# Designing a minibinder against a Butyricicoccus DNA-packaging protein

This site poses a mixed chemical problem: its helices expose greasy side chains among charged residues and backbone groups that water would otherwise satisfy. The target is a DNA-packaging protein from Butyricicoccus, possibly a single domain, and a 64-residue minibinder faces it with its second and third helices.

Target sequence: MICALADVKAYMQVTDDGDDALITTLIEAAEGYLADAGIHPGEPVDARYALAVSALTLHWYDNRQAVDTNLTDLPLGLRQVINQLKAKGVRGSEA

Starting binder: SPNLNPEARRAIEEIAREIREEFGEENLRMLGMNVQIFAEMGKSDEDIVGAARTFLRMLKEAAQ

Backbone model:
Amino acid sequence: MICALADVKAYMQVTDDGDDALITTLIEAAEGYLADAGIHPGEPVDARYALAVSALTLHWYDNRQAVDTNLTDLPLGLRQVINQLKAKGVRGSEA
Amino acid sequence: SPNLNPEARRAIEEIAREIREEFGEENLRMLGMNVQIFAEMGKSDEDIVGAARTFLRMLKEAAQ
Repeated sequence: MICALADVKAYMQVTDDGDDALITTLIEAAEGYLADAGIHPGEPVDARYALAVSALTLHWYDNRQAVDTNLTDLPLGLRQVINQLKAKGVRGSEA
Repeated sequence: SPNLNPEARRAIEEIAREIREEFGEENLRMLGMNVQIFAEMGKSDEDIVGAARTFLRMLKEAAQ
């Protein structure tokens, strides 16, 4: 897990520890989702990558009971961020 | 949200000014996208400000 749990929770504005195991699993899923799309964290971790991981985690966390969500159900702004990061990754890796 | 209460709007404007001055226009634009994402998710003004402060902290930590 590349993004720290505490940083993602701060972004999400979650302050208690009751869902730490769930949030950790969602962070790993978000990082895996981005990696499958060719999006990588950079060194040091790019703030845009951290934002995308955190926003995906928050989206799935808020919808944890309605497990139907996928990329086509993402908020428009988050879709736009992911698409921009994907284009950067493709351009960099193909050179 | 574009309809932030006055206190939240002031906080976002302070964060935006610092980001533009220290981290440049690309990161200022990313702050704007961050605010839009949280508003689209229906998050409170307080949550929007908290996420923006976290983004500023991440920028500062990456610069060290």

All structures and binding effects here are a prediction model's informed guesses, not measurements. Mutations are always in the binder, and each variant is built on and compared with the running best, initially the starting binder.

## 1. Glu26 to Arg, Ile37 to Met, Phe38 to Leu

Problem: Glu26 forms a salt bridge with target Arg48, Ile37 rests on target Gly77 and Leu78, and Phe38 on target Tyr11 and Leu58. What's the binding verdict on these mutations?

Solution: Unfavorable: much weaker predicted binding, with no reliable placement on the target. Repulsion between the arginines may contribute, but no mutation can be singled out.

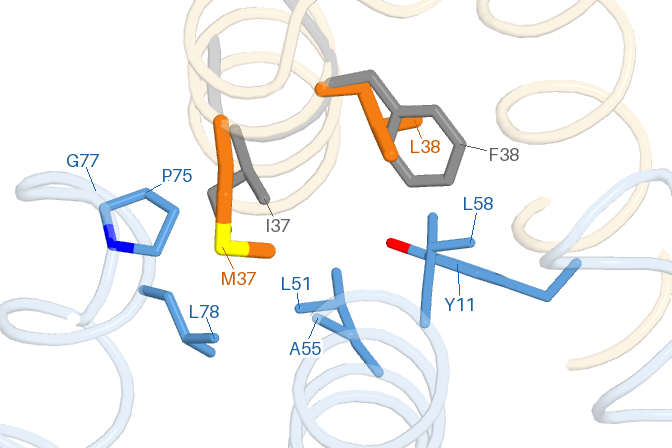
Ile37 to Met and Phe38 to Leu (old gray, new orange) near target Tyr11, Leu58 and Leu78 (blue). The close-ups each come from a single predicted structure, whose polar contacts are dashed; a bond that most other predictions lack is treated as absent in the text.

## 2. Glu40 to Arg

Problem: Glu40 hydrogen-bonds to the backbone of target Leu76 and Gly77. Does arginine make this a better binder?

Solution: No, a far worse one in the prediction, with an uncertain position. Glutamate can accept hydrogen bonds from backbone NH groups, a role arginine presumably cannot fill.

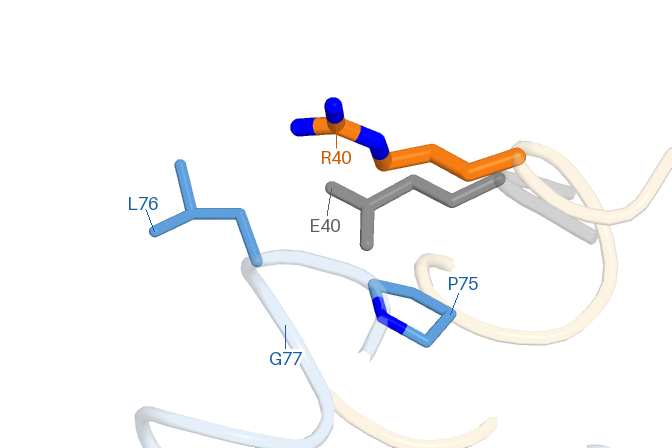
Glu40 to Arg beside target Pro75, Leu76 and Gly77.

## 3. Glu40 to Ala, Ala51 to Arg, Leu59 to Tyr

Problem: Glu40 bonds to the target backbone, Ala51 touches target Tyr11, and Leu59 meets target Ala47. Will the target be bound less tightly after these mutations?

Solution: Yes, far less tightly, the model predicts, finding no convincing arrangement. Lost backbone bonds or crowding by the larger residues could be responsible.

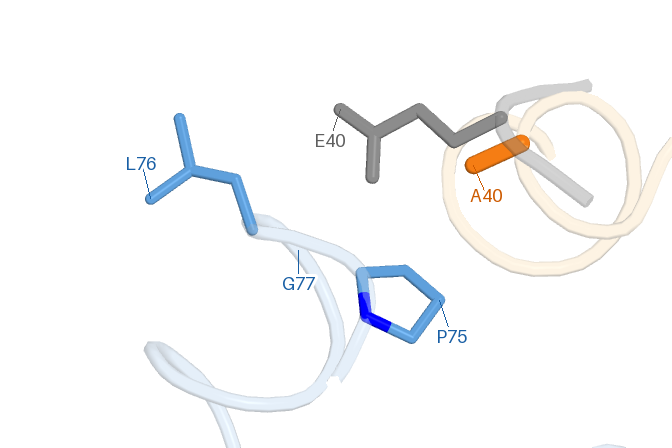
Glu40 to Ala beside target Pro75, Leu76 and Gly77.

## 4. Met33 to Tyr, Phe38 to Val, Met41 to Val

Problem: Met33 covers target Gln80 and Val81, Phe38 target Tyr11 and Leu58, and Met41 target Leu58, His59 and Pro75. Should this combination be avoided?

Solution: Yes, predicted binding drops sharply, and no dependable complex emerges. The short valines may leave gaps, or tyrosine may fit poorly.

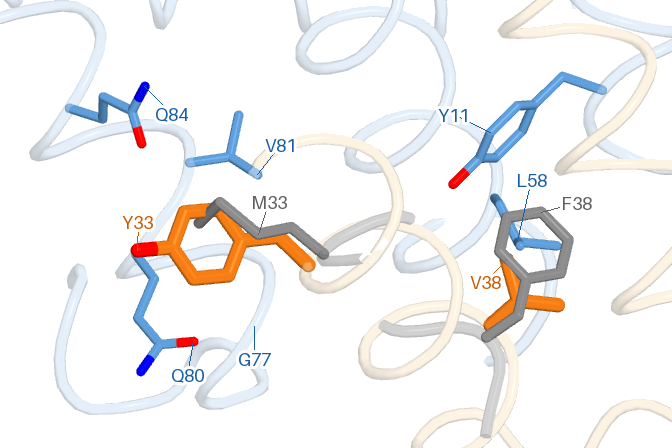
Met33 to Tyr and Phe38 to Val near target Tyr11, Leu58, Gln80 and Val81.

## 5. Met33 to Leu, Phe38 to Leu, Asp47 to Ala

Problem: Met33 contacts target Gln80 and Val81, Phe38 target Tyr11 and Leu58, and Asp47 target Gln13. Do these mutations weaken the interaction?

Solution: No, the modelled interaction tightens, and this variant becomes the running best. Leu33 keeps both partners, Leu38 keeps only Tyr11, and binder Ala47 just grazes Gln13. Binder Thr54 loses its hydrogen bond to the backbone of target Ala10, and binder Met58 leaves target Asp7.

These contacts do not explain the gain. Leucine and alanine favor helices, so together they may steady the binder.

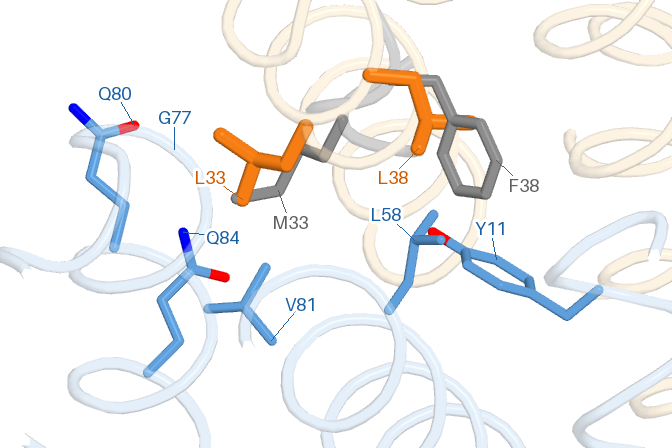
Met33 to Leu and Phe38 to Leu near target Tyr11, Leu58, Gln80 and Val81.

## 6. Asn27 to Val, Ala51 to Met, Met58 to Ile

Problem: Asn27 brushes target Arg48, Ala51 touches target Tyr11, and Met58 lies against target Ala47 and Ala50. Would this variant outcompete the running best?

Solution: No, it is predicted to lose badly, with no trustworthy binding mode. Crowding at position 51 is one possible cause among several.

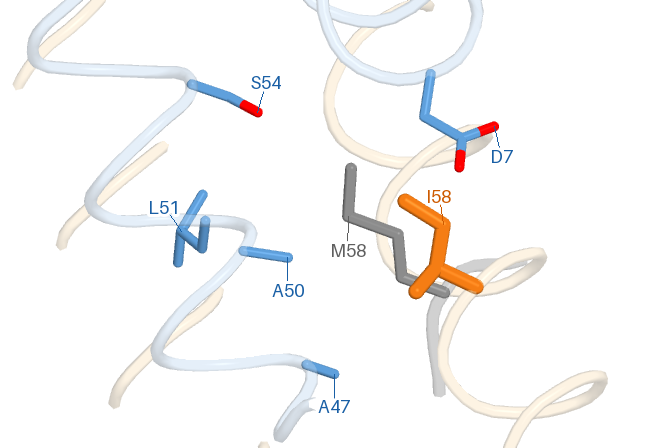
Met58 to Ile near target Asp7, Ala47 and Ala50.

## 7. Glu40 to Phe

Problem: Glu40 now touches target Pro75 and hydrogen-bonds to the backbone of target Gly77. What's the binding verdict on phenylalanine?

Solution: Unfavorable: much weaker computed binding. The ring still meets Pro75, but the hydrogen bond disappears, suggesting that packing alone is insufficient here.

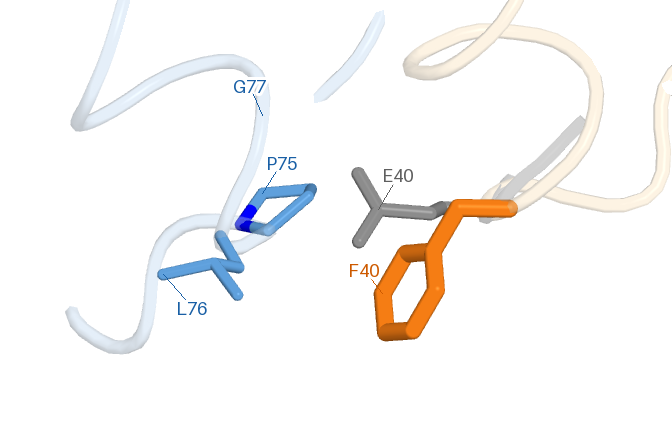
Glu40 to Phe beside target Pro75, Leu76 and Gly77.

## 8. Glu40 to Met

Problem: Glu40 reaches target Pro75 and Gly77 with a flexible side chain. Does the similarly sized methionine make a better binder?

Solution: No, a much worse one is predicted, with its placement unresolved. Like arginine, alanine and phenylalanine, methionine lacks the carboxylate that this stretch of backbone seems to need.

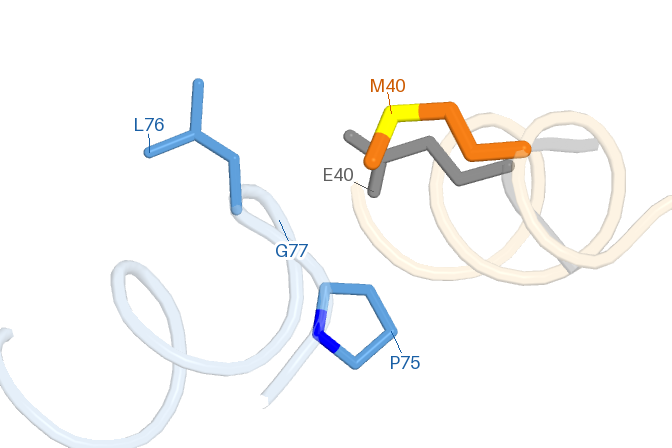
Glu40 to Met beside target Pro75, Leu76 and Gly77.

## 9. Leu33 to Ile

Problem: Leu33 sits against target Gln80 and Val81. Will the target be bound less tightly with its isomer?

Solution: Yes, far less tightly in the model. Ile33 keeps Val81 but trades Gln80 for target Gly77. Branching next to the backbone probably suits this helical position less well than the shape of leucine or methionine.

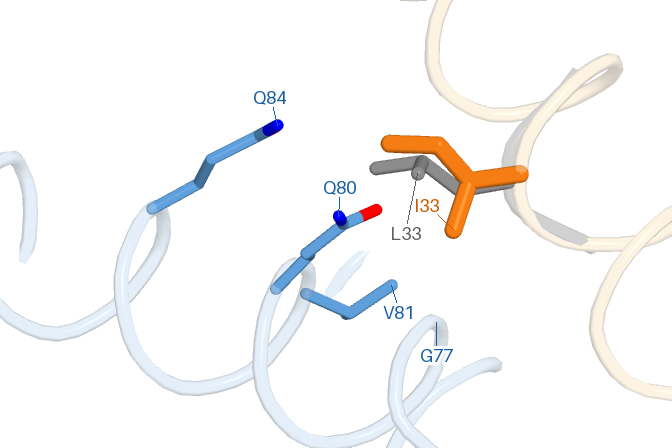
Leu33 to Ile near target Gly77, Gln80 and Val81.

## 10. Gln36 to Ala

Problem: Gln36 only skims target Leu76, Gly77 and Gln80. Should trimming it to alanine be avoided?

Solution: Yes, predicted binding drops, though less drastically than in the previous variant. Ala36 makes no consistent contact, and binder Glu40 loses its bond to Gly77. Glutamine may help hold that neighbor in place.

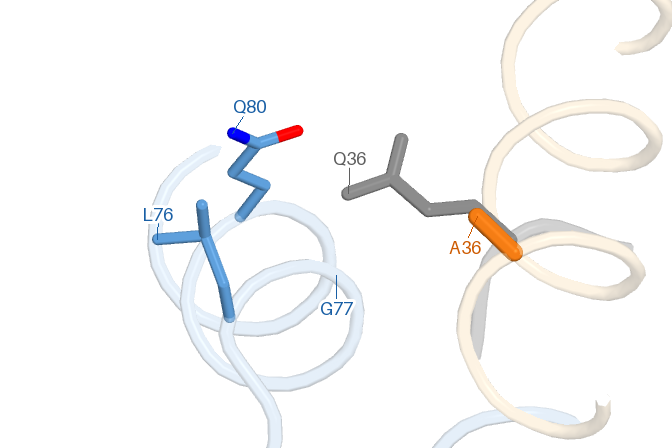
Gln36 to Ala near target Leu76, Gly77 and Gln80.

## 11. Met58 to Phe

Problem: Met58 lies against target Ala47 and Ala50. Does phenylalanine weaken the interaction?

Solution: No, the computed interaction tightens, and Phe58 joins the running best. It keeps both alanines and also reaches target Asp7. Their small side chains plausibly leave a shallow surface that a broad ring covers well.

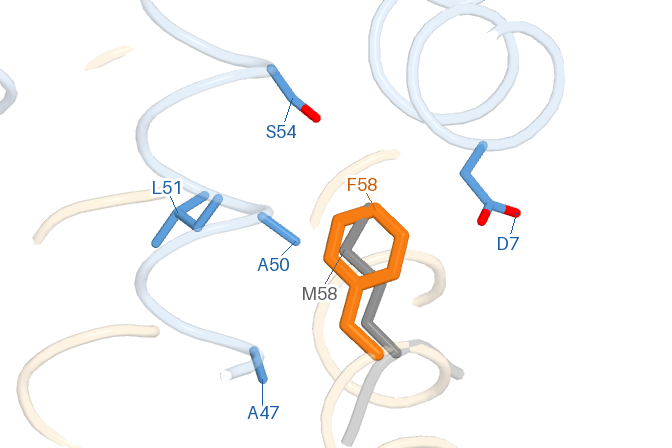
Met58 to Phe near target Asp7, Ala47 and Ala50.

## 12. Leu38 to Lys, Phe58 to Leu, Leu59 to Asp

Problem: Leu38 touches target Tyr11, Phe58 spans target Asp7, Ala47 and Ala50, and Leu59 meets target Ala47. Would this variant outcompete the running best?

Solution: No, it is expected to lose heavily. Lys38 contacts target Tyr11 and Leu58 and hydrogen-bonds to Tyr11's backbone, but binder positions 58 and 59 disengage. Packing shifts along the second helix, and binder Glu26 loses its bridge to target Arg48. The losses apparently outweigh the new bond, though no single mutation is isolated.

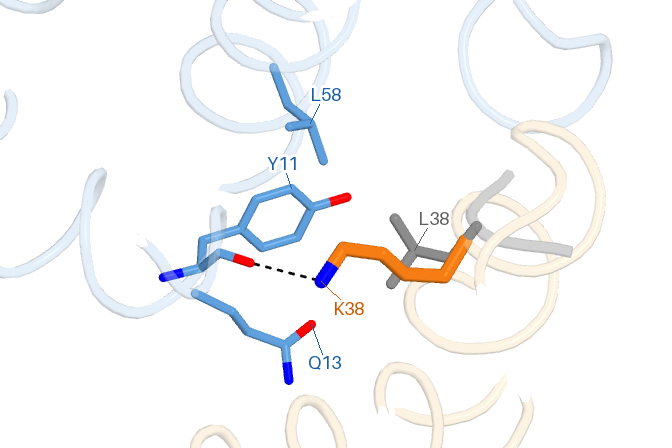
Leu38 to Lys near target Tyr11, Gln13 and Leu58.

## 13. Asn34 to Leu

Problem: Asn34 nestles against target Tyr11 and Leu51, hydrogen-bonding to the tyrosine. What's the binding verdict on leucine?

Solution: Unfavorable: far weaker predicted binding, without a credible docked structure. Leucine is similar in size, so the likely cost is leaving Tyr11 without its polar partner.

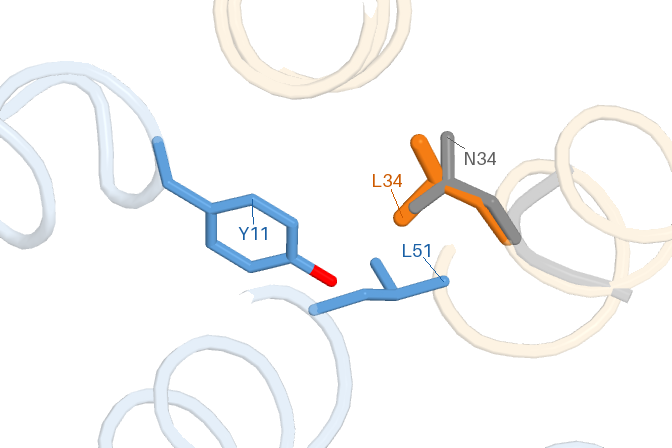
Asn34 to Leu beside target Tyr11 and Leu51.

## 14. Glu26 to Leu, Leu33 to Ala, Ala51 to Leu

Problem: Glu26 pairs with target Arg48 and Lys88, Leu33 covers target Gln80 and Val81, and Ala51 touches target Tyr11. Do these mutations make a better binder?

Solution: No, a far worse one, which the model cannot place reliably. Lost salt bridges, reduced packing and crowding at Tyr11 could each contribute.

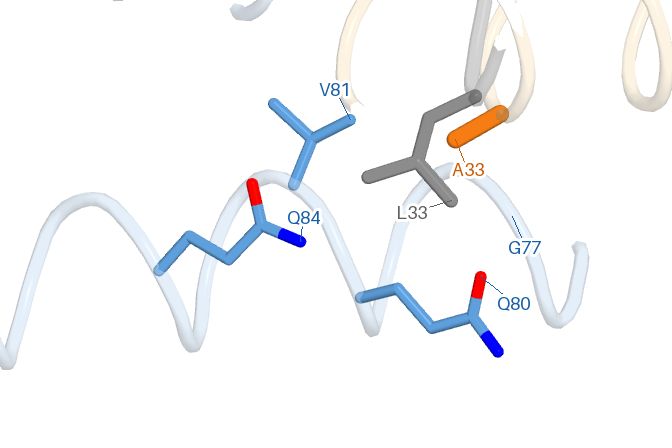
Leu33 to Ala near target Gly77, Gln80 and Val81.

## 15. Arg57 to Phe

Problem: Arg57 forms a salt bridge with target Asp7. Will the target be bound less tightly after this mutation?

Solution: No, about equally tightly by prediction, so the running best stands. Phe57 leans on Asp7, while binder Phe58 exchanges Asp7 for target Leu51. New packing may offset the bridge, or the bridge may contribute little.

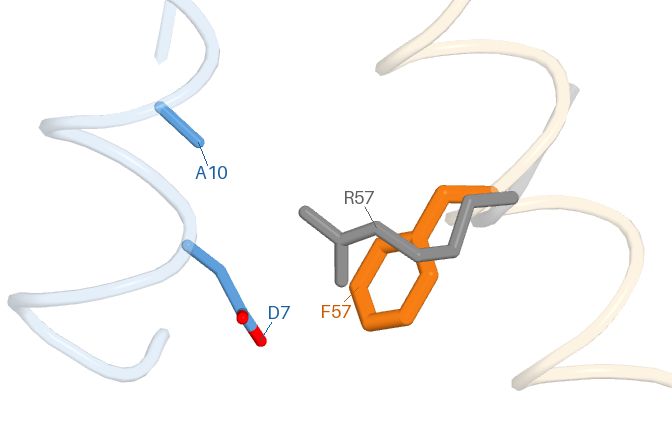
Arg57 to Phe beside target Asp7 and Ala10.

## 16. Arg57 to His

Problem: Arg57 pairs with the charge of target Asp7. Should histidine be avoided here?

Solution: Not necessarily; it is predicted to be roughly neutral, and Arg57 stays. His57 scarcely reaches Asp7, binder Phe58 gains target Leu51, and binder Glu61 no longer sits near the like-charged Asp7. Both replacements suggest a dispensable salt bridge.

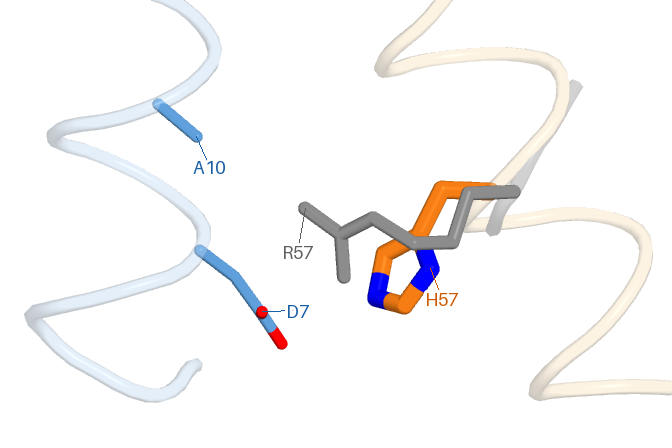
Arg57 to His beside target Asp7 and Ala10.

## What this target wants

The best design carries Met33 to Leu, Phe38 to Leu, Asp47 to Ala and Met58 to Phe. It is predicted to bind far better than the starting binder, through a confidently modelled interface.

Final binder: SPNLNPEARRAIEEIAREIREEFGEENLRMLGLNVQILAEMGKSDEAIVGAARTFLRFLKEAAQ

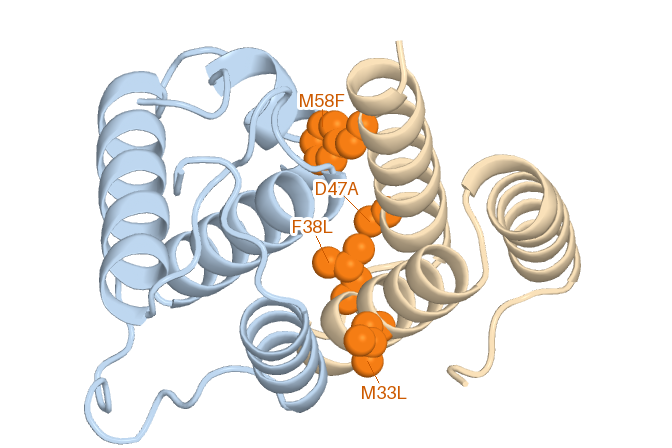
The final complex, with the target pale blue, the binder pale orange and mutated side chains as orange spheres.

The predictions favor two polar anchors on the binder: Glu40 for the backbone of target Leu76 and Gly77, apparently supported by binder Gln36, and Asn34 for target Tyr11. Around them, they favor well-shaped nonpolar residues: Leu33 on target Gln80 and Val81, and aromatic Phe58 over target Ala47 and Ala50. Binder Met30, Ile37, Leu38, Met41, Phe55 and Leu59 extend the packing, while binder Glu26 and Lys43 meet opposite charges, although none of these is tested alone.

Binder position 57 appears tolerant. The predictions argue against replacing either anchor with a nonpolar residue, reversing the charge at 40, trimming Gln36 or putting isoleucine at 33. Enlarging Ala51 also looks risky, though that evidence comes only from combined mutations.